Student: The target is a prolyl 4-hydroxylase alpha subunit Fe(2+) 2OG dioxygenase domain-containing protein from Gammaproteobacteria.

Target sequence: MALNVKTRILFYSKRLSIYLVRYPEGHKVVPHVDMVSEGRLYKLNCVLVKPKTGGEFTCEKNVFNLFGRVILFRPDLYQHRVSKIERGNRWLLSFALTQN

Starting nanobody: QVQLQESGGGLVQTGGSLRLSCKASGRSIKDLNIAWSRQAPGKQREFVASIGRFPPLMYYSGSVKGRFTVSRDNAKETVYLQMNDLKPEDSAVYYCAASDGNPPPAFSDDFYYWGRGTQVTVSS

Predicted starting complex, target first:
């Protein structure tokens, strides 16, 4: 499989999870929402390495988005996607917070 | 090796409901990410919903958000897809798929084990 996403869990608790994720060339993230069984879900995504082309994040509504580099949003409310990575890799540090 | 068997498909009228089941054997489903995909004739297979092993987040395509719910019963080694407010566009063969990567992906390319599928037909 040429399209393997690699993920390392740096920290995990009931309310906070931190991942380091590498998305390879050719990969895309289809439009979707993320849900928890109860409460609210927030994600703060820090793009450590942008691909040369492609791999652009789009969300229906963000709390904020600093040039596609630091993105805070409600993945449980708003559909989001990442376009196909045409060249390079996308490295992401992702903080997922669940809140009552 | 993981083996997956879908069940619960059938014919239903627009606005109706169905519940699909994906039963796993070979490995415990608590250790697997499980996704549902669907394929209509002449179309590419598309992601529907998934539930992760760690963390146990649930993912839904925009087309099914608010209508479909994925859930897991570890004791029965089964993942369910509850499909409500069905539309003719939902007609397809539904497949469950499994992987052991982290985190659970909302993308079909990361799934290694696939079931045989179950037909869902929604009449007008």
């Amino acid at each position: 499989m040429a399209l393997n996403v690699k993920t390392r869990i740096l920290f995990y608790s009931k309310r906070l999870s931190i991942y380091l994720v590498r998305y390879p060339e050719g990969h895309k993230v289809v439009p979707h929402v993320d849900m928890v069984s109860e409460g609210r879900l927030y994600k703060l995504n820090c793009v450590l390495v942008k691909p040369k082309t492609g791999g652009e994040f789009t969300c229906e509504k963000n709390v904020f988005n600093l040039f596609g580099r630091v993105i805070l949003f409600r993945p449980d409310l708003y559909q989001h996607r990442v376009s196909k990575i045409e060249r390079g890799n996308r490295w992401l540090l992702s903080f997922a917070l669940t809140q009552n | 090796q993981v083996q997956l068997q879908e069940s619960g498909g059938g014919l239903v009228q627009t606005g109706g409901s169905l519940r699909l089941s994906c039963k796993a054997s070979g490995r415990s489903i608590k250790d697997l990410n499980i996704a549902w995909s669907r394929q209509a004739p002449g179309k590419q297979r598309e992601f529907v919903a998934s539930i992760g092993r760690f963390p146990p987040l649930m993912y839904y395509s925009g087309s099914v958000k608010g209508r479909f719910t994925v859930s897991r019963d570890n004791a029965k080694e089964t993942v369910y897809l509850q499909m409500n407010d069905l539309k003719p566009e939902d007609s397809a063969v539904y497949y469950c798929a499994a992987s052991d990567g982290n985190p659970p992906p909302a993308f079909s390319d990361d799934f290694y084990y696939w079931g045989r599928g179950t037909q869902v037909t929604v009449s007008s």

Every structure and change in binding here is predicted rather than measured.

Numbering each chain sequentially, what happens with the binder edits Y59N and Y112G?

Tutor: They give a large predicted loss. The binder's Y59, in CDR2, rests against target D34, while Y112 in CDR3 only grazes target N4. The candidate has no reliable modelled placement, so its new contacts are unknown. Losing the better-packed ring at 59 is the likelier cause, but the edits are not separated.

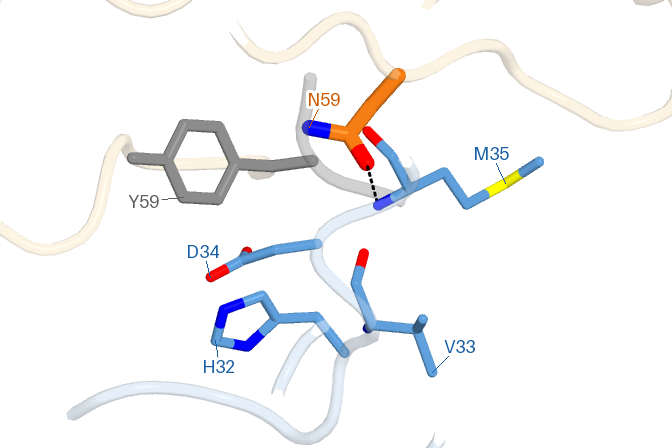
Binder edit Y59N beside target H32, V33, D34 and M35, with the old side chain gray, the new one orange and target residues blue. The close-ups each come from a single predicted structure, whose polar contacts are dashed; the discussion ignores those that don't recur across predictions.

Student: What about L57A with Y59F?

Tutor: This candidate scores far below the starting design and cannot be placed with confidence. The binder's L57, in CDR2, lightly touches target M35 and V36, and alanine shortens its reach. Phenylalanine keeps the ring at 59 but drops the hydroxyl, which may matter beside the acidic target D34. Either edit could be responsible.

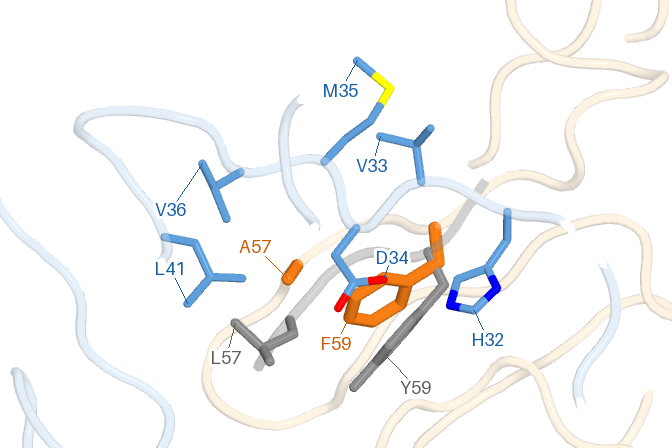
Binder edits Y59F and L57A near target D34, M35 and V36.

Student: How do N102E and F107D fare in CDR3?

Tutor: They are predicted to weaken binding greatly. In the starting design, binder N102 lies against target T7 and I9, and binder F107 against target V29. No dependable pose emerges with the two acids. Burying a charge is costly, so aspartate plausibly makes a poor partner for that valine, though the glutamate may contribute.

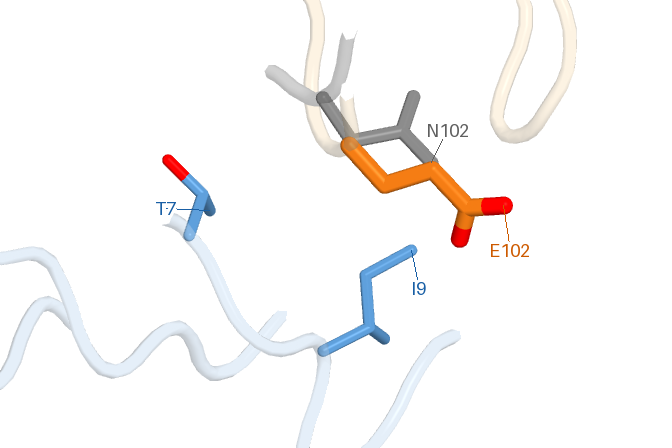
Binder edit N102E with target T7 and I9.

Student: And F54I together with Y59N?

Tutor: The pair is predicted to destabilize the complex severely, leaving its arrangement uncertain. The binder's F54 normally meets target I9 and Y12. Isoleucine is still hydrophobic but lacks a flat aromatic face. Because the tyrosine beside target D34 also disappears, the cost of F54I alone is unknown.

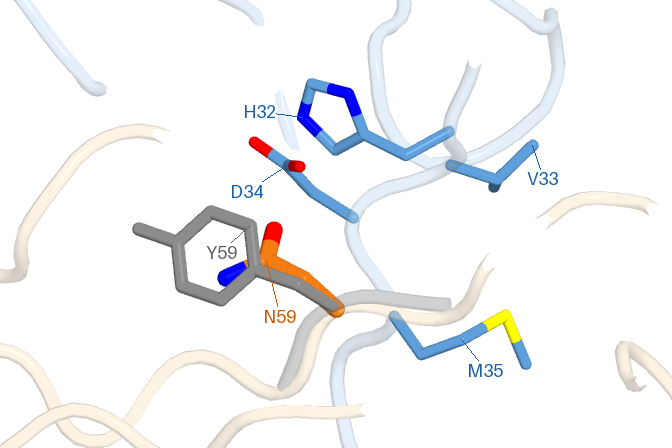
Binder edit Y59N alongside the target stretch from H32 to M35.

Student: What do N102K and F107Y do?

Tutor: Predicted binding is about unchanged, so the starting design remains the running best. Binder K102 packs against target T7 and I9 as asparagine does, perhaps using the hydrocarbon part of its side chain. Binder Y107 loses the contact with target V29 and finds no steady replacement. That contact therefore seems dispensable here, unless the lysine compensates.

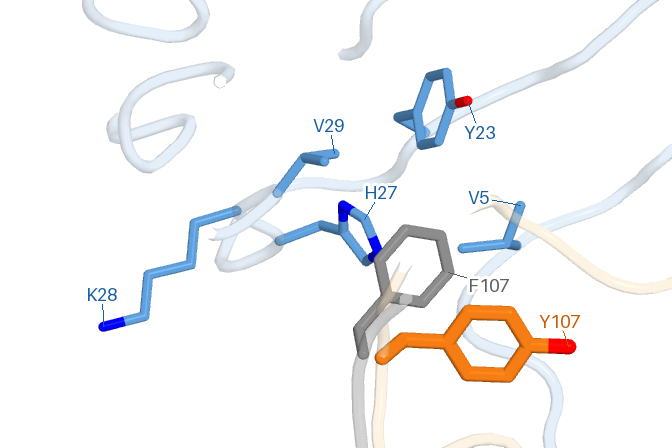
Binder edit F107Y near target H27, K28 and V29.

Student: What about P105L alone?

Tutor: It brings a predicted gain and becomes the running best. Neither proline nor leucine at this CDR3 position keeps a steady contact with the target, so the contacts do not explain it. Removing proline's backbone constraint might let the loop settle differently.

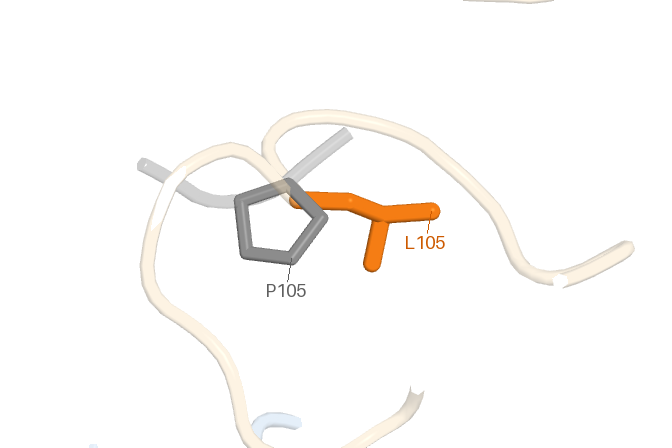
Binder edit P105L, with no target residue close enough to be drawn.

Student: With L105 carried forward, how does D109Y fare?

Tutor: It scores below the running best. Binder D109 has no lasting target contact, and tyrosine merely brushes target L3, N4 and H27. Such glancing contacts may be too little to repay the loss of a well-solvated charge on the loop.

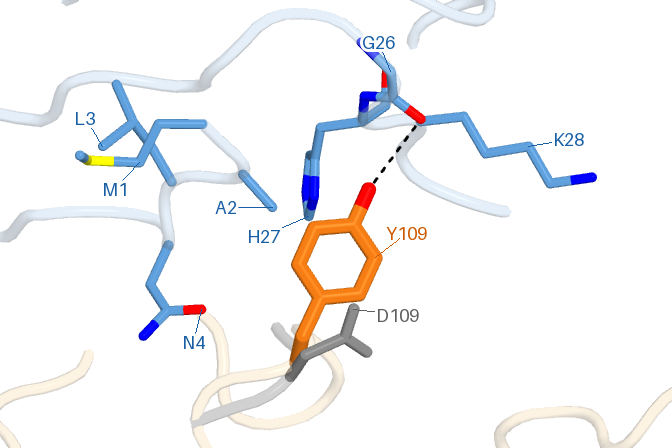
Binder edit D109Y near target L3, N4 and H27.

Student: What happens with F54A, N102D and D110G together?

Tutor: The predicted loss is large, with no trustworthy pose. In the running best, binder F54 leans on target Y12, and binder N102 hydrogen-bonds to the backbone of target T7 while packing against T7 and I9. Binder D110 skims target N4 and V5. Alanine removes a ring, aspartate removes a side-chain hydrogen-bond donor, and glycine loosens the backbone. Their shares cannot be separated.

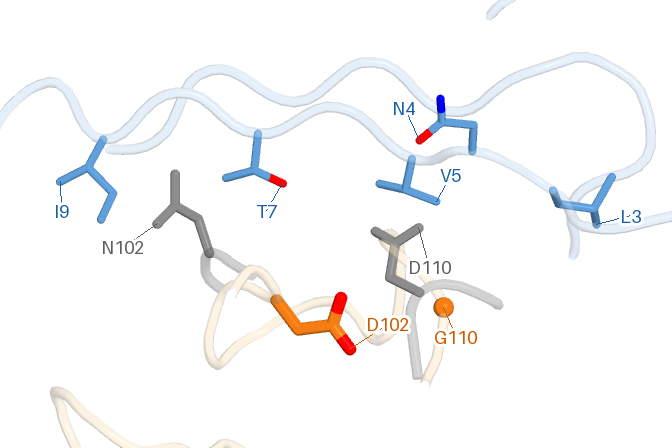
Binder edits N102D and D110G, laid onto the earlier design's pose, near target N4, V5, T7 and I9.

Student: And P103M with F107K?

Tutor: These are predicted to weaken binding sharply, and the binder's position becomes uncertain. Binder P103 makes a hydrogen bond through its backbone to target T7 and sits against target Y19; methionine would make that part of CDR3 more flexible. Binder F107 covers target V29 and H32. Both charge signs at 107 now accompany large losses, suggesting that this patch prefers an uncharged partner, although neither edit is isolated.

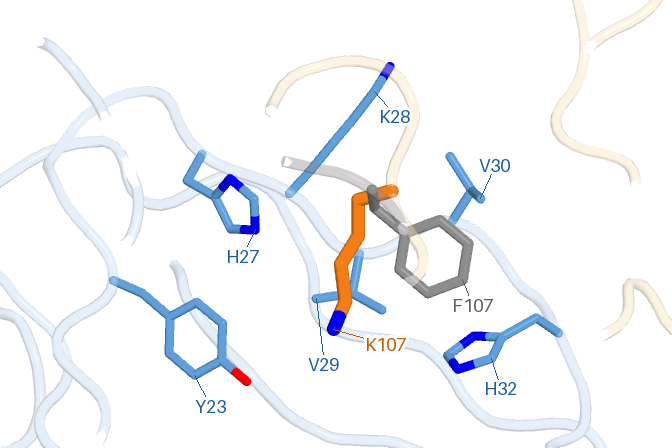
Binder edit F107K near target V29, V30 and H32.

Student: How about S108N and D109V?

Tutor: That candidate shows a predicted loss. The faint contacts of binder S108 with target V5 and H27 vanish with asparagine, and position 109 has no steady partner before or after. Both hydrophobic replacements of binder D109 accompany losses, so its charge may help the loop in a way the contacts do not show.

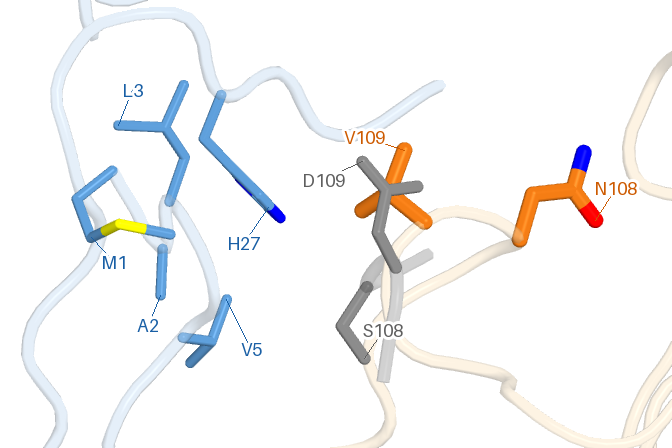
Binder edits D109V and S108N near target L3, V5 and H27.

Student: What comes of M58Q, Y59N and P103T?

Tutor: They score far below the running best and yield no convincing pose. Binder M58 pairs its backbone with that of target M35 and packs along M35, V36 and S37. Glutamine is similar in length but more polar, which may suit that largely greasy stretch poorly. The other edits replace the binder residues lying against target D34 and Y19, so the cause could lie in either loop.

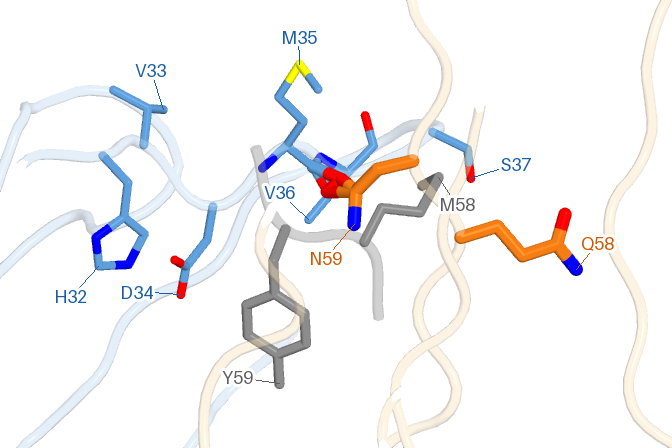
Binder edits M58Q and Y59N beside target D34, M35, V36 and S37.

Student: What about P56D, F107L and S108H?

Tutor: Together they are predicted to stabilize the complex, and all three enter the running best. Binder P56 has no steady partner, whereas D56 hydrogen-bonds to target S37, a natural pairing of carboxylate and hydroxyl. Binder L107 preserves the packing against target V29 and H32, so an aromatic ring appears unnecessary there. Where serine makes only light contact, binder H108 rests on target H27 and hydrogen-bonds to the backbone of target K28. Either loop could supply the gain.

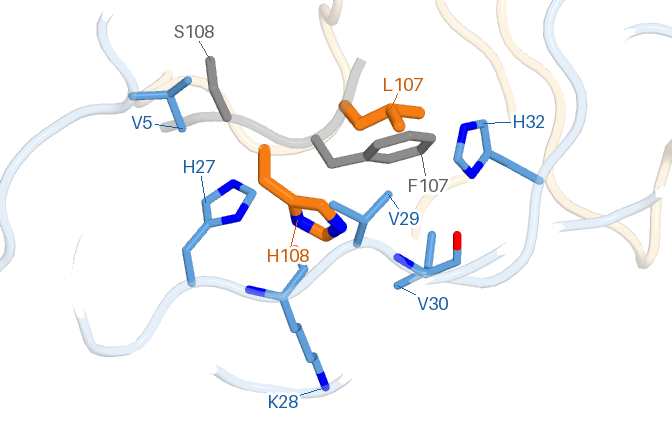
Binder edits F107L and S108H with target H27, K28, V29 and H32.

Student: From there, what do P103R and H108F do?

Tutor: They produce a large predicted loss, without a reliable pose. Binder P103 now only grazes target T7 and Y19, but a long, charged arginine could disturb the loop's shape. Phenylalanine at 108 keeps a ring to offer target H27, yet its side chain cannot hydrogen-bond to the backbone of target K28. Both explanations remain possible.

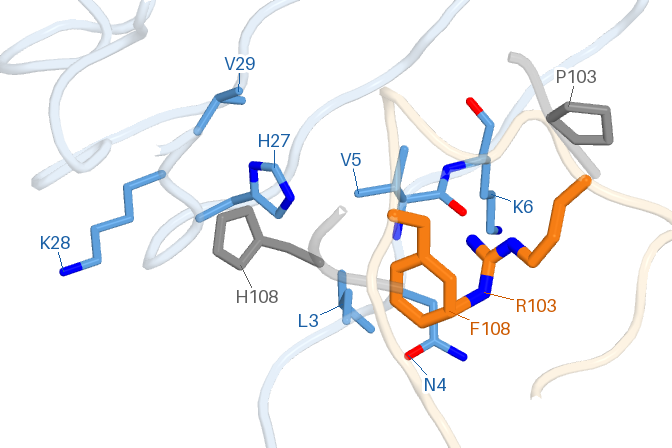
Binder edits H108F and P103R, laid onto the earlier design's pose, near target V5, K6, H27 and K28.

Student: And D56P with H108D?

Tutor: This pair is predicted to weaken binding. Restoring binder P56 trades the hydrogen bond to target S37 for packing against target Y12, while binder D108 loses histidine's contacts with target H27 and K28. Elsewhere, binder P55 gains contact with target Y19, and the backbone of binder G62 bonds to target Q79. Those additions apparently fail to cover what is lost.

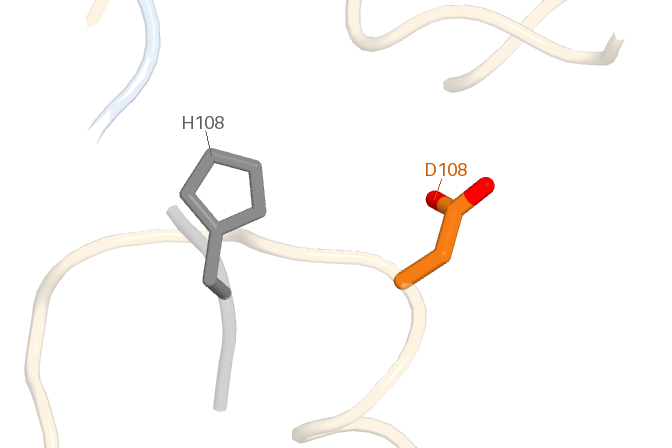
Binder edit H108D, with the old binder laid onto the new pose and no target residue close enough to be drawn.

Student: How do P55V and L57R fare?

Tutor: They score above the running best, and both are kept. Binder V55 packs against target Y12, where proline has no steady contact. Binder L57 only brushes target Y19 and M35, but R57 lies against V36 and L41, plausibly through its long hydrocarbon stem. Binder D56 also gains packing with target V36 and a bond to the backbone of target S37, while binder H108 stops packing against target H27. A closer CDR2 fit may outweigh that loss.

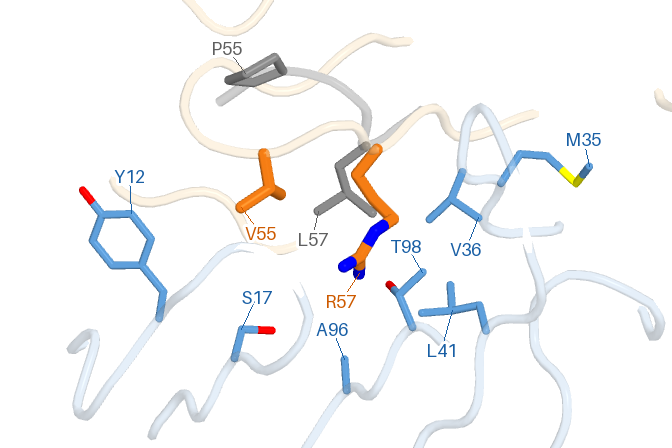
Binder edits L57R and P55V with target Y12, M35, V36 and L41.

Student: What happens on adding G101D and A106F?

Tutor: They are predicted to strengthen binding, making a new running best. Binder A106 has no steady contact, whereas phenylalanine spreads over target V29, V30 and H32, a surface suited to a broad hydrophobic ring. Binder L107 gains packing against target H27 and K28, and binder D110 hydrogen-bonds to H27. Position 101 has no lasting contact either way, so F106 is the more obvious explanation, but an indirect effect of D101 remains possible.

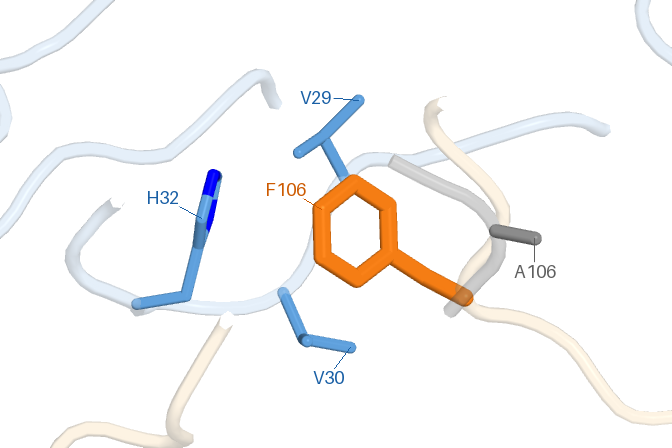
Binder edit A106F with target V29, V30 and H32.

Student: What about F54Y and N102D?

Tutor: The candidate scores about level with the running best and is not kept. Binder F54 packs against target I9, whereas tyrosine just touches target Y12. Binder D102 retains the packing with target T7 and I9, and a hydrogen bond from its own backbone to T7 replaces asparagine's bond to the target backbone. This tolerance suggests that the earlier large loss involving N102D owes more to F54A or D110G, though the surrounding design differs.

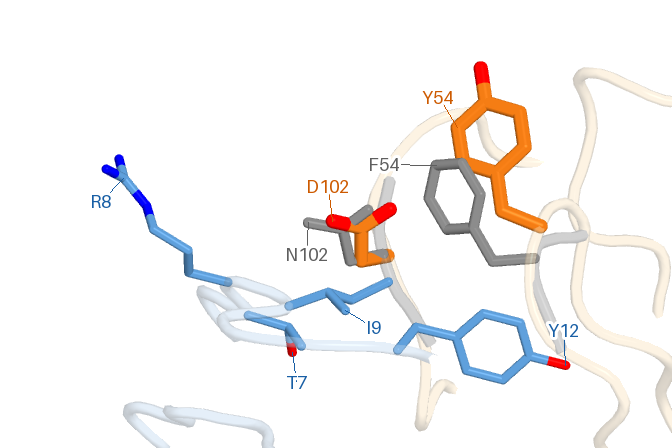
Binder edits N102D and F54Y with target T7, R8, I9 and Y12.

Student: What does M58S do alone?

Tutor: It is predicted to destabilize the complex greatly, and no credible pose remains. Binder M58 shares a backbone hydrogen bond with target M35 and nestles against M35 and V36. Serine could in principle make the same backbone bond, so the loss points to the side chain, whose hydrophobic bulk probably holds the pairing in place.

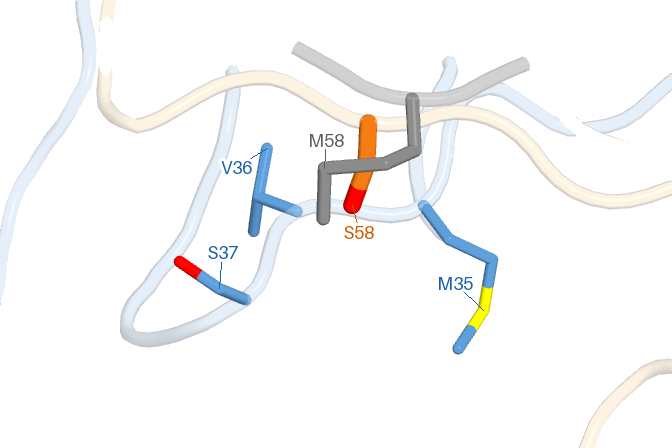
Binder edit M58S beside target M35, V36 and S37.

Student: And Y112D?

Tutor: Predicted binding hardly moves, and the running best stands. Binder Y112 only skims target N4, and aspartate has no steady contact. The ring seems to contribute little, which supports suspecting Y59N in the first candidate.

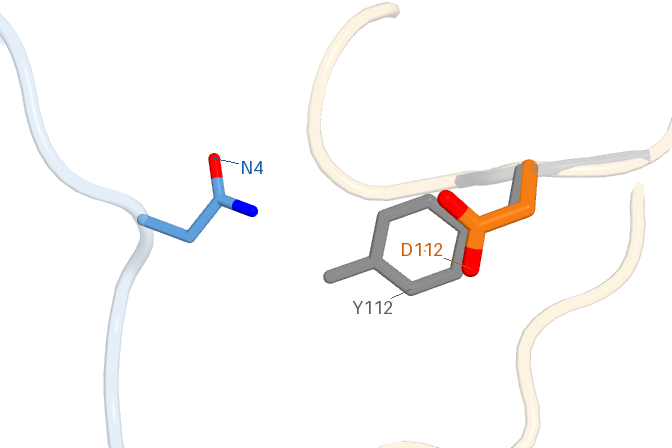
Binder edit Y112D near target N4.

Student: Which design is best overall?

Tutor: It is the one carrying P55V, P56D, L57R, G101D, P105L, A106F, F107L and S108H. It scores far above the start, and its interface is predicted with confidence.

Final sequence: QVQLQESGGGLVQTGGSLRLSCKASGRSIKDLNIAWSRQAPGKQREFVASIGRFVDRMYYSGSVKGRFTVSRDNAKETVYLQMNDLKPEDSAVYYCAASDDNPPLFLHDDFYYWGRGTQVTVSS

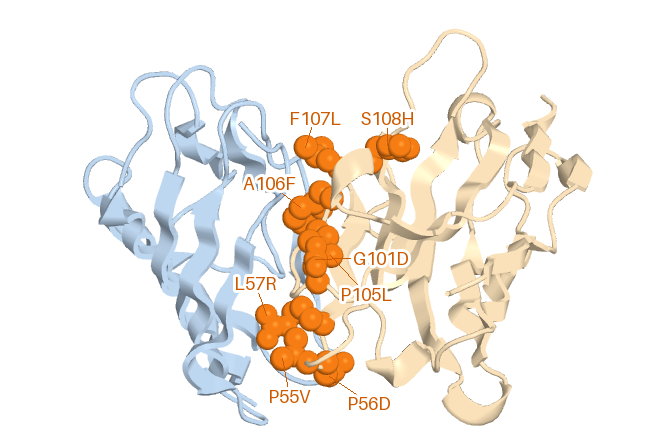
The whole final complex, with the target pale blue, the binder pale orange and side chains that differ from the start as orange spheres.

Student: What does this target want from a binder?

Tutor: The predictions favor backbone pairing along the target's edge, with binder M58, Y60 and G62 bonded to target M35, V33 and P31, respectively. Methionine's hydrophobic bulk at 58 has the clearest support. Tyrosine at 59 and an aromatic ring at 54 also look worth keeping, though that evidence comes from combined edits. Nearby, the favored binder has a small hydrophobe at 55 for target Y12, a hydrogen-bond acceptor at 56 for target S37, and a long side chain at 57 for target V36 and L41. Binder R57 sits near the like-charged target K43, so its reach may matter more than its charge.

In CDR3, the predictions favor hydrophobic residues at 106 and 107 over the target stretch from H27 to H32, together with L105 and H108. Binder position 102 packs against target T7 and I9 as asparagine, lysine or aspartate, and 112 appears tolerant. The predictions argue against shrinking binder M58 to serine or making D109 hydrophobic and, less certainly, against replacing P103 or putting a charge at 107.